Tuning a nanobody against Helicobacter pylori ClpS

The target was the ATP-dependent Clp protease adapter protein ClpS from Helicobacter pylori.

Target sequence: MKMHQIPTPTMSQVIMLNDSITTAEFMVSALRDFFDKPLEEAQKLMLSIHRDGDGVCGVYPYEIAIYKAVCVRDKARARFPLRLMVQEVK

Starting nanobody, numbered sequentially along the chain: QLQLVESGGGLVQAGGSMRLSCAASGSIINIVMGWHRQAPGKQRELVAAIYGGRTYYDDSVKGRFTISRDNTKNTVYLQMNSLKVEDTAVYYCARVERIGGLFIDYWGQGTQVTVSS

All structures here, and all gains, losses and ties, were computed rather than measured.

The first variant changed N to G at position 30, R to S at 54, Y to N at 56 and L to S at 102, and the modelled interface deteriorated sharply. The binder's Y56 had rested against the target's F34, Y67 and C71, whereas N56 reached only F34. Nearby in CDR2, S54 kept the target's Y67 but lost I64. Shrinking both side chains probably left a hydrophobic patch poorly covered, though no single mutation could be blamed.

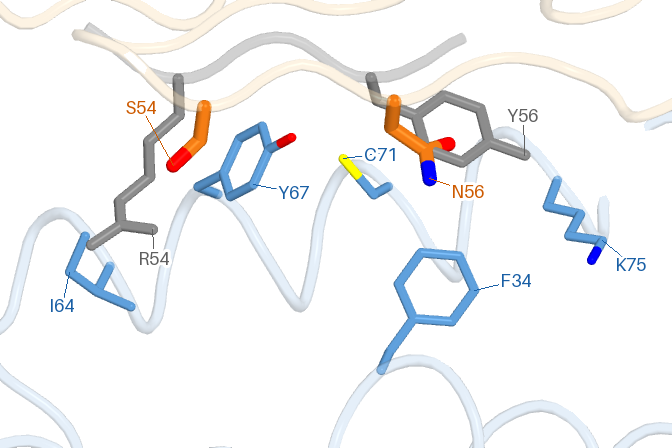
Y to N at 56 and R to S at 54, with old side chains gray, new ones orange and target residues F34, I64, Y67 and C71 blue. Dashes in these pictures mark polar contacts in a single prediction; some don't hold up in repeat predictions, and the text doesn't count them.

Changing V to E at position 32 and Y to D at 56 in the starting design was predicted to be very harmful. The binder's V32 had touched the target's V70, and Y56 had covered the patch around Y67. With acids in both places, the nanobody could not be placed reliably, plausibly because burying charges against nonpolar surface is costly.

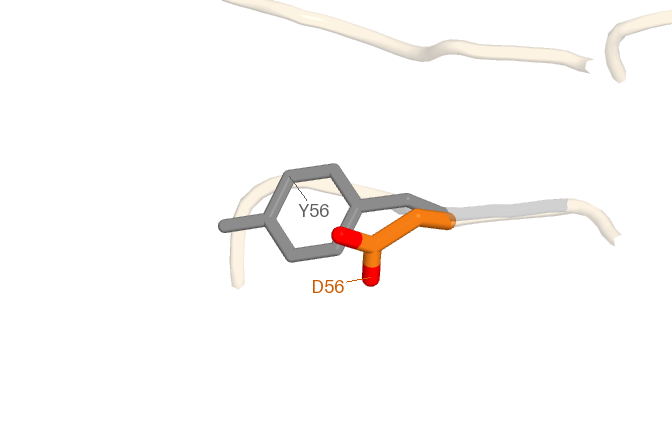
Y to D at 56, with the old binder laid onto the new pose.

A lone mutation in CDR3, F to L at position 103, was expected to hurt badly. The phenylalanine had sat against I66, A69 and V70 on a target helix, and without it no dependable binding pose emerged. Leucine is also hydrophobic, so this version of the loop may have relied on the ring's size or shape.

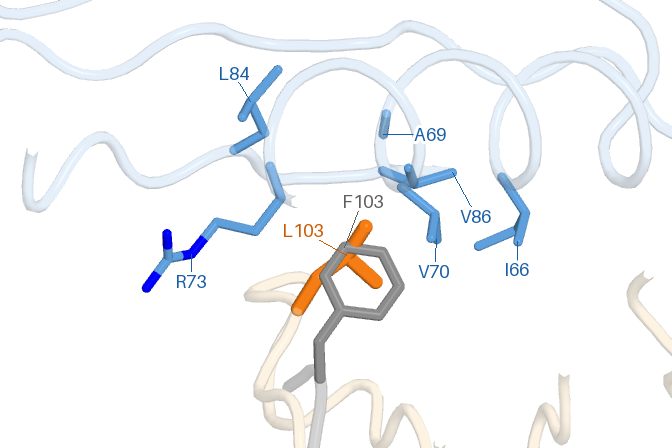
F to L at 103, beside the target's I66, A69, V70 and R73.

Next came G to K at position 52 with F to Q at 103, and the modelled interface deteriorated severely. The binder's G52 had made no lasting target contact, while glutamine put a polar group where F103 had met nonpolar side chains. That mismatch was a possible cause, but the pose was too uncertain to interpret.

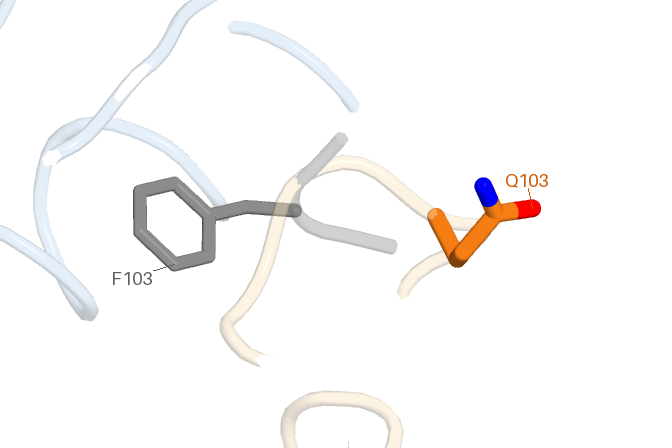
F to Q at 103, with the old binder superimposed on the new pose.

On its own, Y to L at position 56 was predicted to be harmful. Leucine still touched the target's Y67 and C71 but fell short of F34. Contacts shifted elsewhere too, and a new salt bridge from the binder's D58 to the target's K75 did not make up the difference. The patch seemed to prefer the longer, aromatic tyrosine, and the starting design remained the current lead.

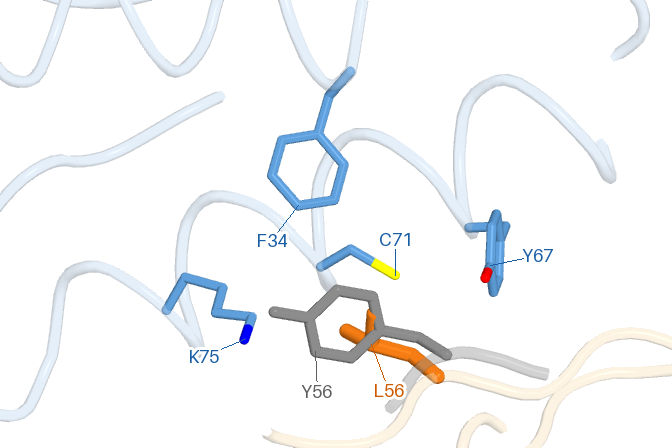
Y to L at 56, near the target's F34, Y67, C71 and K75.

With T to I at position 55, R to V at 98, L to N at 102 and F to L at 103, the modelled interface improved. The binder's R98 had hydrogen bonded to the target's Y62 and the backbone of V86, whereas V98 leaned on I66. N102 made a hydrogen bond to the target's R83, where L102 had found no steady partner. L103 gave up the target's I66 but kept A69 and V70 and added R73, including a backbone hydrogen bond. The binder's G101 also paired its backbone with that of the target's V86, while I55 only grazed Y67.

The leucine that had been so costly alone was thus acceptable in new company, perhaps because V98 and the binder's V32 now covered I66. All four mutations were carried forward in the current lead.

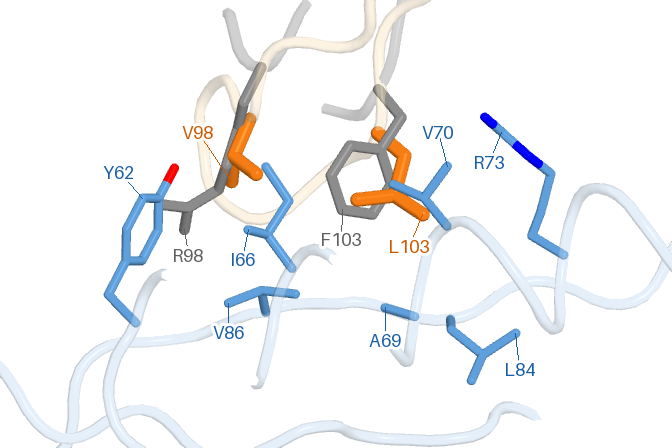
F to L at 103 and R to V at 98, with the target's Y62, I66, V70, R73 and V86.

The next variant changed I to T at position 55, V to R at 98, N to G at 102 and L to F at 103, which was predicted to be harmless. The binder's T55, R98 and F103 recovered their original contacts, and G102 brushed the target's M85. This was simply the starting sequence with glycine at 102, so its tie with the current lead hinted that removing L102 had been part of the earlier gain. The current lead was kept.

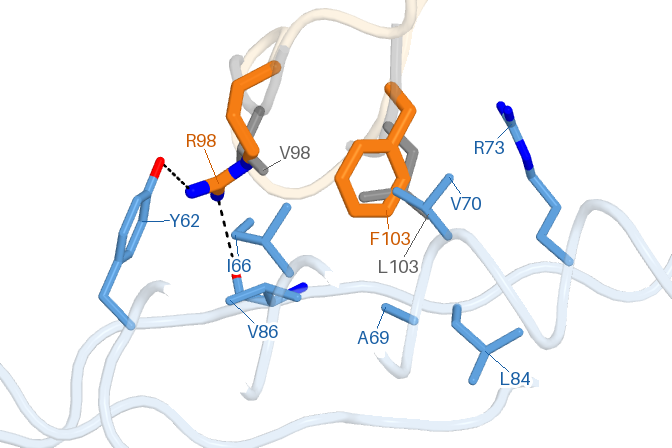
L to F at 103 and V to R at 98, facing the target's Y62, I66, V70 and V86.

Combining V to F at position 32, R to M at 54, V to F at 96 and L to V at 103 was expected to hurt greatly. Both new rings touched the target's V70, as the valines had, but the binder's Y51 lost the target's I66 and Y67. V103 left the target's A69 and V70 for M85 and V86, and M54 lost Y67. Extra bulk around V70 may have pushed neighboring binder residues off the helix.

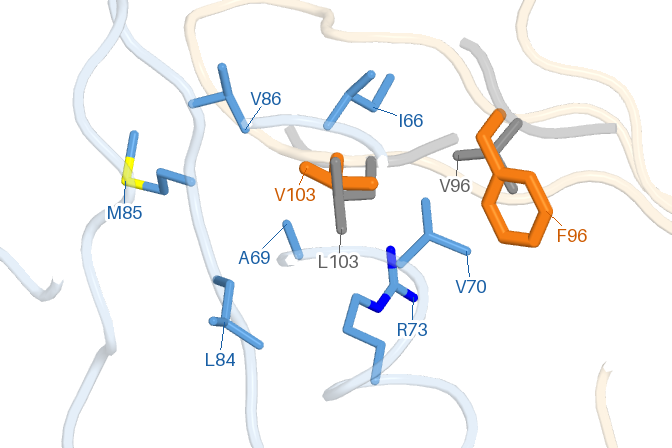
L to V at 103 and V to F at 96, alongside the target's V70, R73, M85 and V86.

The modelled interface deteriorated steeply with I to T at position 55, Y to N at 56, V to R at 98 and N to G at 102. The binder's N56 touched the target's Y67 and C71 but missed F34. R98 regained the target's V86 backbone, G102 gave up R83, and L103 lost its backbone hydrogen bond to R73. Two earlier liabilities had come together, the loss of Y56 and the pairing of R98 with L103, and either could have contributed.

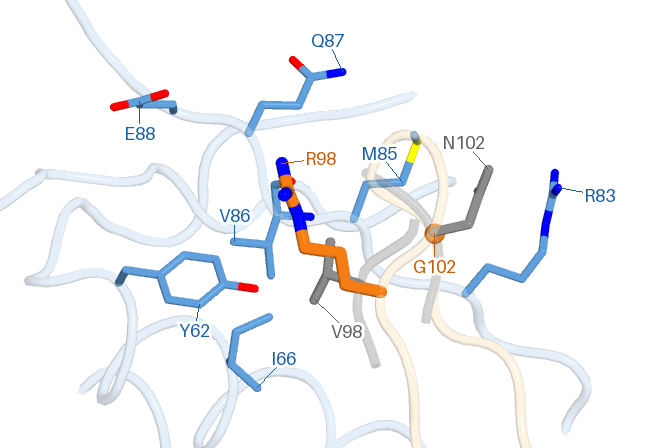
V to R at 98 and N to G at 102, near the target's Y62, I66, R83 and V86.

Changing I to S at position 29, R to L at 54, V to L at 98 and L to F at 103 left the modelled interface about as good as before. The binder's L54 lay against the target's E63, I64 and Y67, and F103 reached I66. However, L98 made only glancing contacts, and G101 lost its backbone bond to the target's V86. Position 29 had no steady contact either way. Gains and losses may have cancelled, and the mutations were not adopted.

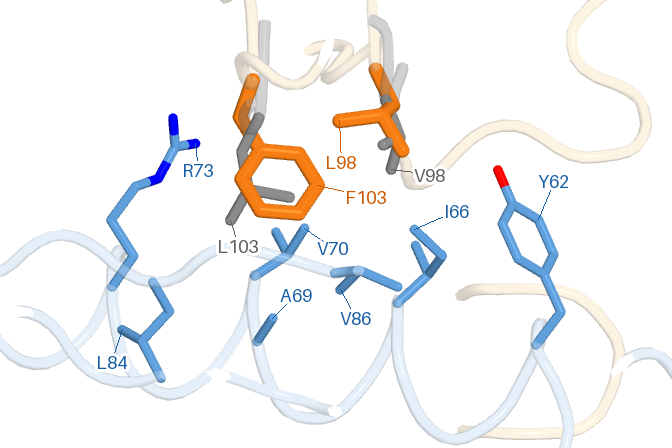
L to F at 103 and V to L at 98, with the target's Y62, I66, V70 and V86.

Together, V to S at position 98 and N to L at 102 were predicted to be harmful. The small, polar S98 only skimmed the target's Y62, I66 and V86, where valine had sat firmly on I66. L102 traded the hydrogen bond to the target's R83 for contact with M85. Either weaker packing or the return of leucine could have explained the decline.

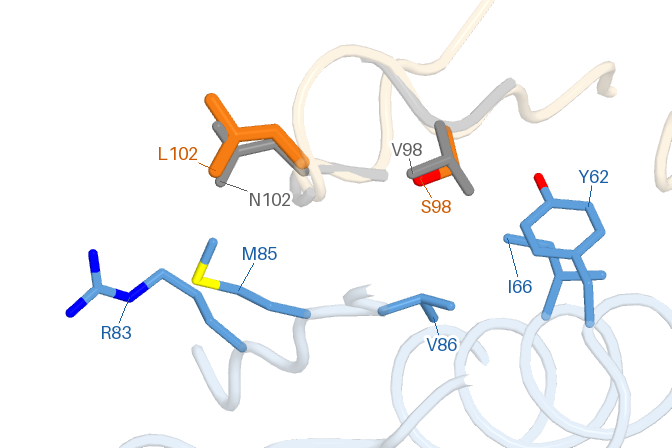
V to S at 98 and N to L at 102, beside the target's I66, R83 and M85.

A variant with G to L at position 101 and L to E at 103 was expected to hurt severely. The binder's G101 had bonded to the backbone of the target's V86, and L103 had covered A69, V70 and R73, but now no trustworthy pose was found. The loop may have needed glycine's flexibility, and glutamate probably suited the largely nonpolar site poorly despite the nearby arginine.

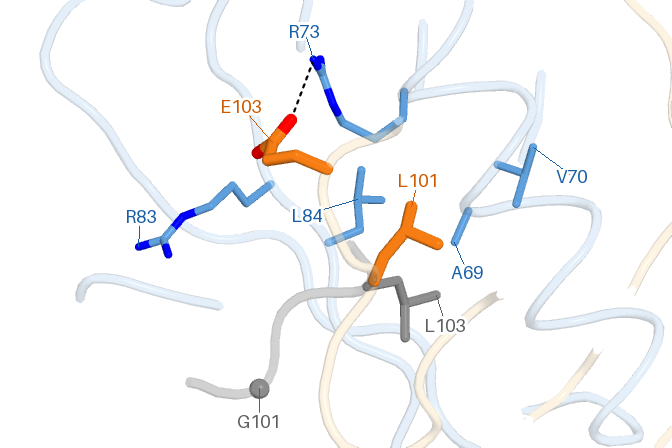
G to L at 101 and L to E at 103, with the old binder laid onto the new pose near the target's A69, V70, R73 and R83.

When N to G at position 102 was paired with L to F at 103, the modelled interface deteriorated. Glycine lost the bond to the target's R83. F103 touched the target's A69, V70 and R73 but, unlike in earlier designs, missed I66, which the binder's V32 also lost. The ring's fit apparently depended on the rest of the loop.

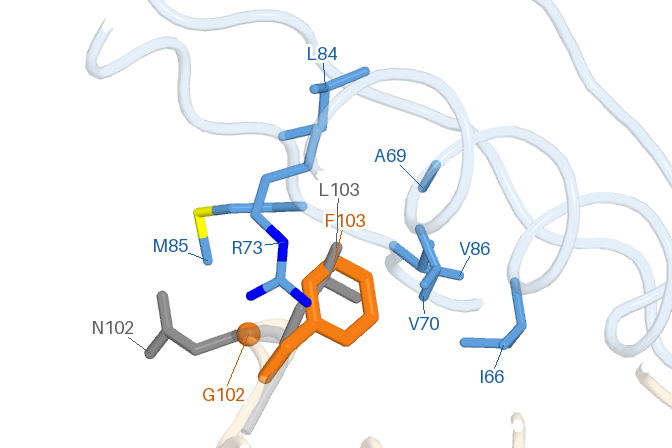
L to F at 103 and N to G at 102, near the target's I66, A69, V70 and R73.

By itself, N to G at position 102 was predicted to be harmless. Hydrogen bonds to the target's R83 and R73 disappeared, while the binder's L46 and Y56 picked up the target's K75. The R83 bond therefore looked dispensable, which pointed to phenylalanine as the problem in the previous pair. With nothing gained, the current lead kept N102.

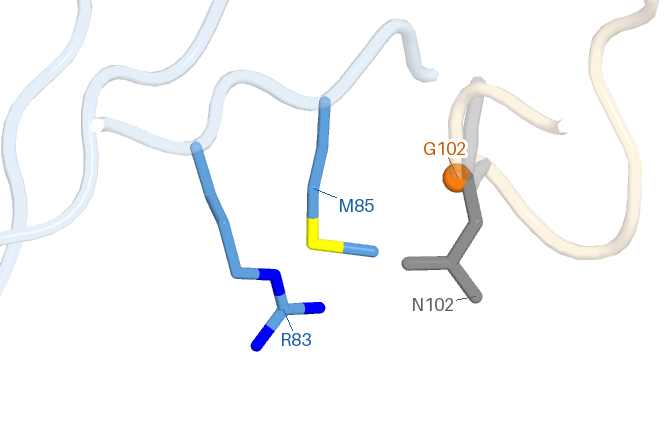
N to G at 102, beside the target's R83 and M85.

The single mutation R to L at position 54 was expected to help slightly. Leucine touched the same target residues as arginine had, I64 and Y67, so no new contact explained the gain. A nonpolar side chain may simply have suited those hydrophobic neighbors better than a flexible, charged one. This variant became the current lead.

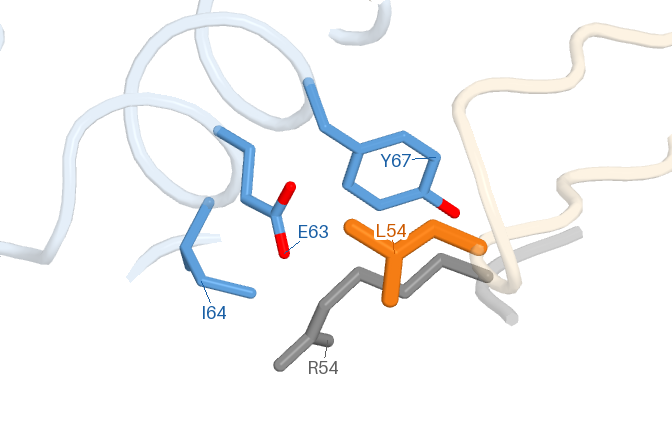
R to L at 54, next to the target's E63, I64 and Y67.

Adding N to K at position 30 and V to T at 96 improved the modelled interface a little. The binder's position 30 had no steady contact before or after, and T96, similar in size to valine, stayed on the target's V70. The binder's V98 gained the target's Y62 and V86, while L103 lost its backbone bond to R73. The contacts did not reveal which mutation mattered, and both were kept.

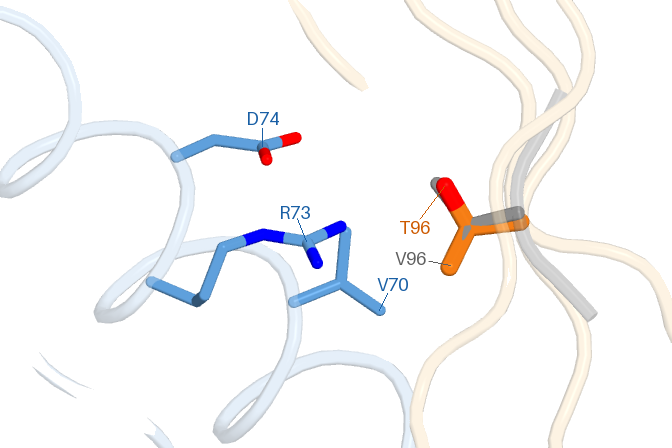
V to T at 96, near the target's V70, R73 and D74.

That variant was the best overall, with a confidently modelled interface predicted to be far better than the starting one. It differed from the start by K30, L54, I55, T96, V98, N102 and L103.

Final sequence: QLQLVESGGGLVQAGGSMRLSCAASGSIIKIVMGWHRQAPGKQRELVAAIYGGLIYYDDSVKGRFTISRDNTKNTVYLQMNSLKVEDTAVYYCARTEVIGGNLIDYWGQGTQVTVSS

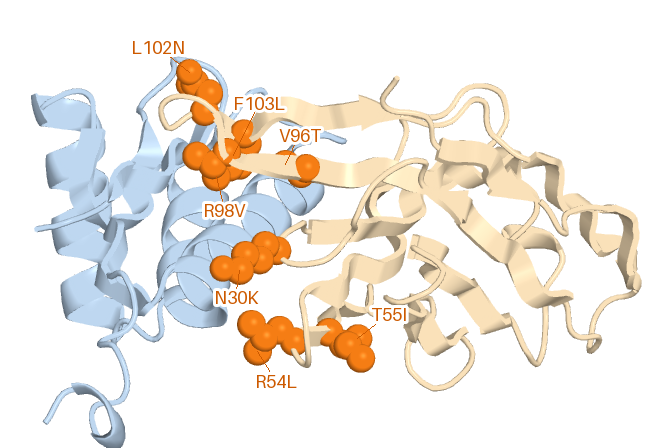
The final complex, with the target pale blue, the binder pale orange and side chains that differ from the start as orange spheres.

Overall, the predictions favored a binder that covered the ClpS helix around I66, Y67 and V70 with well-fitted, mostly hydrophobic side chains. In CDR2, that meant tyrosine at 56 reaching the target's F34 and C71, with leucine slightly preferred to arginine at 54. Small residues suited the binder's positions 32 and 96, beside V70. In CDR3, position 103 called for a hydrophobic side chain matched to its neighbors: leucine worked with V98, and phenylalanine with R98 or L98. Glycine at 101 supplied a backbone bond to the target's V86, and 102 accepted asparagine or glycine. The binder's Y51 on the helix and D105, salt bridged to the target's R73 and R77, also belonged to the interface, though neither was varied.

The predictions argued against replacing Y56 or swapping residue 103 without regard to the surrounding loop. Less directly, since those mutations came in groups, they also disfavored acids at 32 and 56, polar or charged residues at 103, and added bulk at 32, 96 or 101.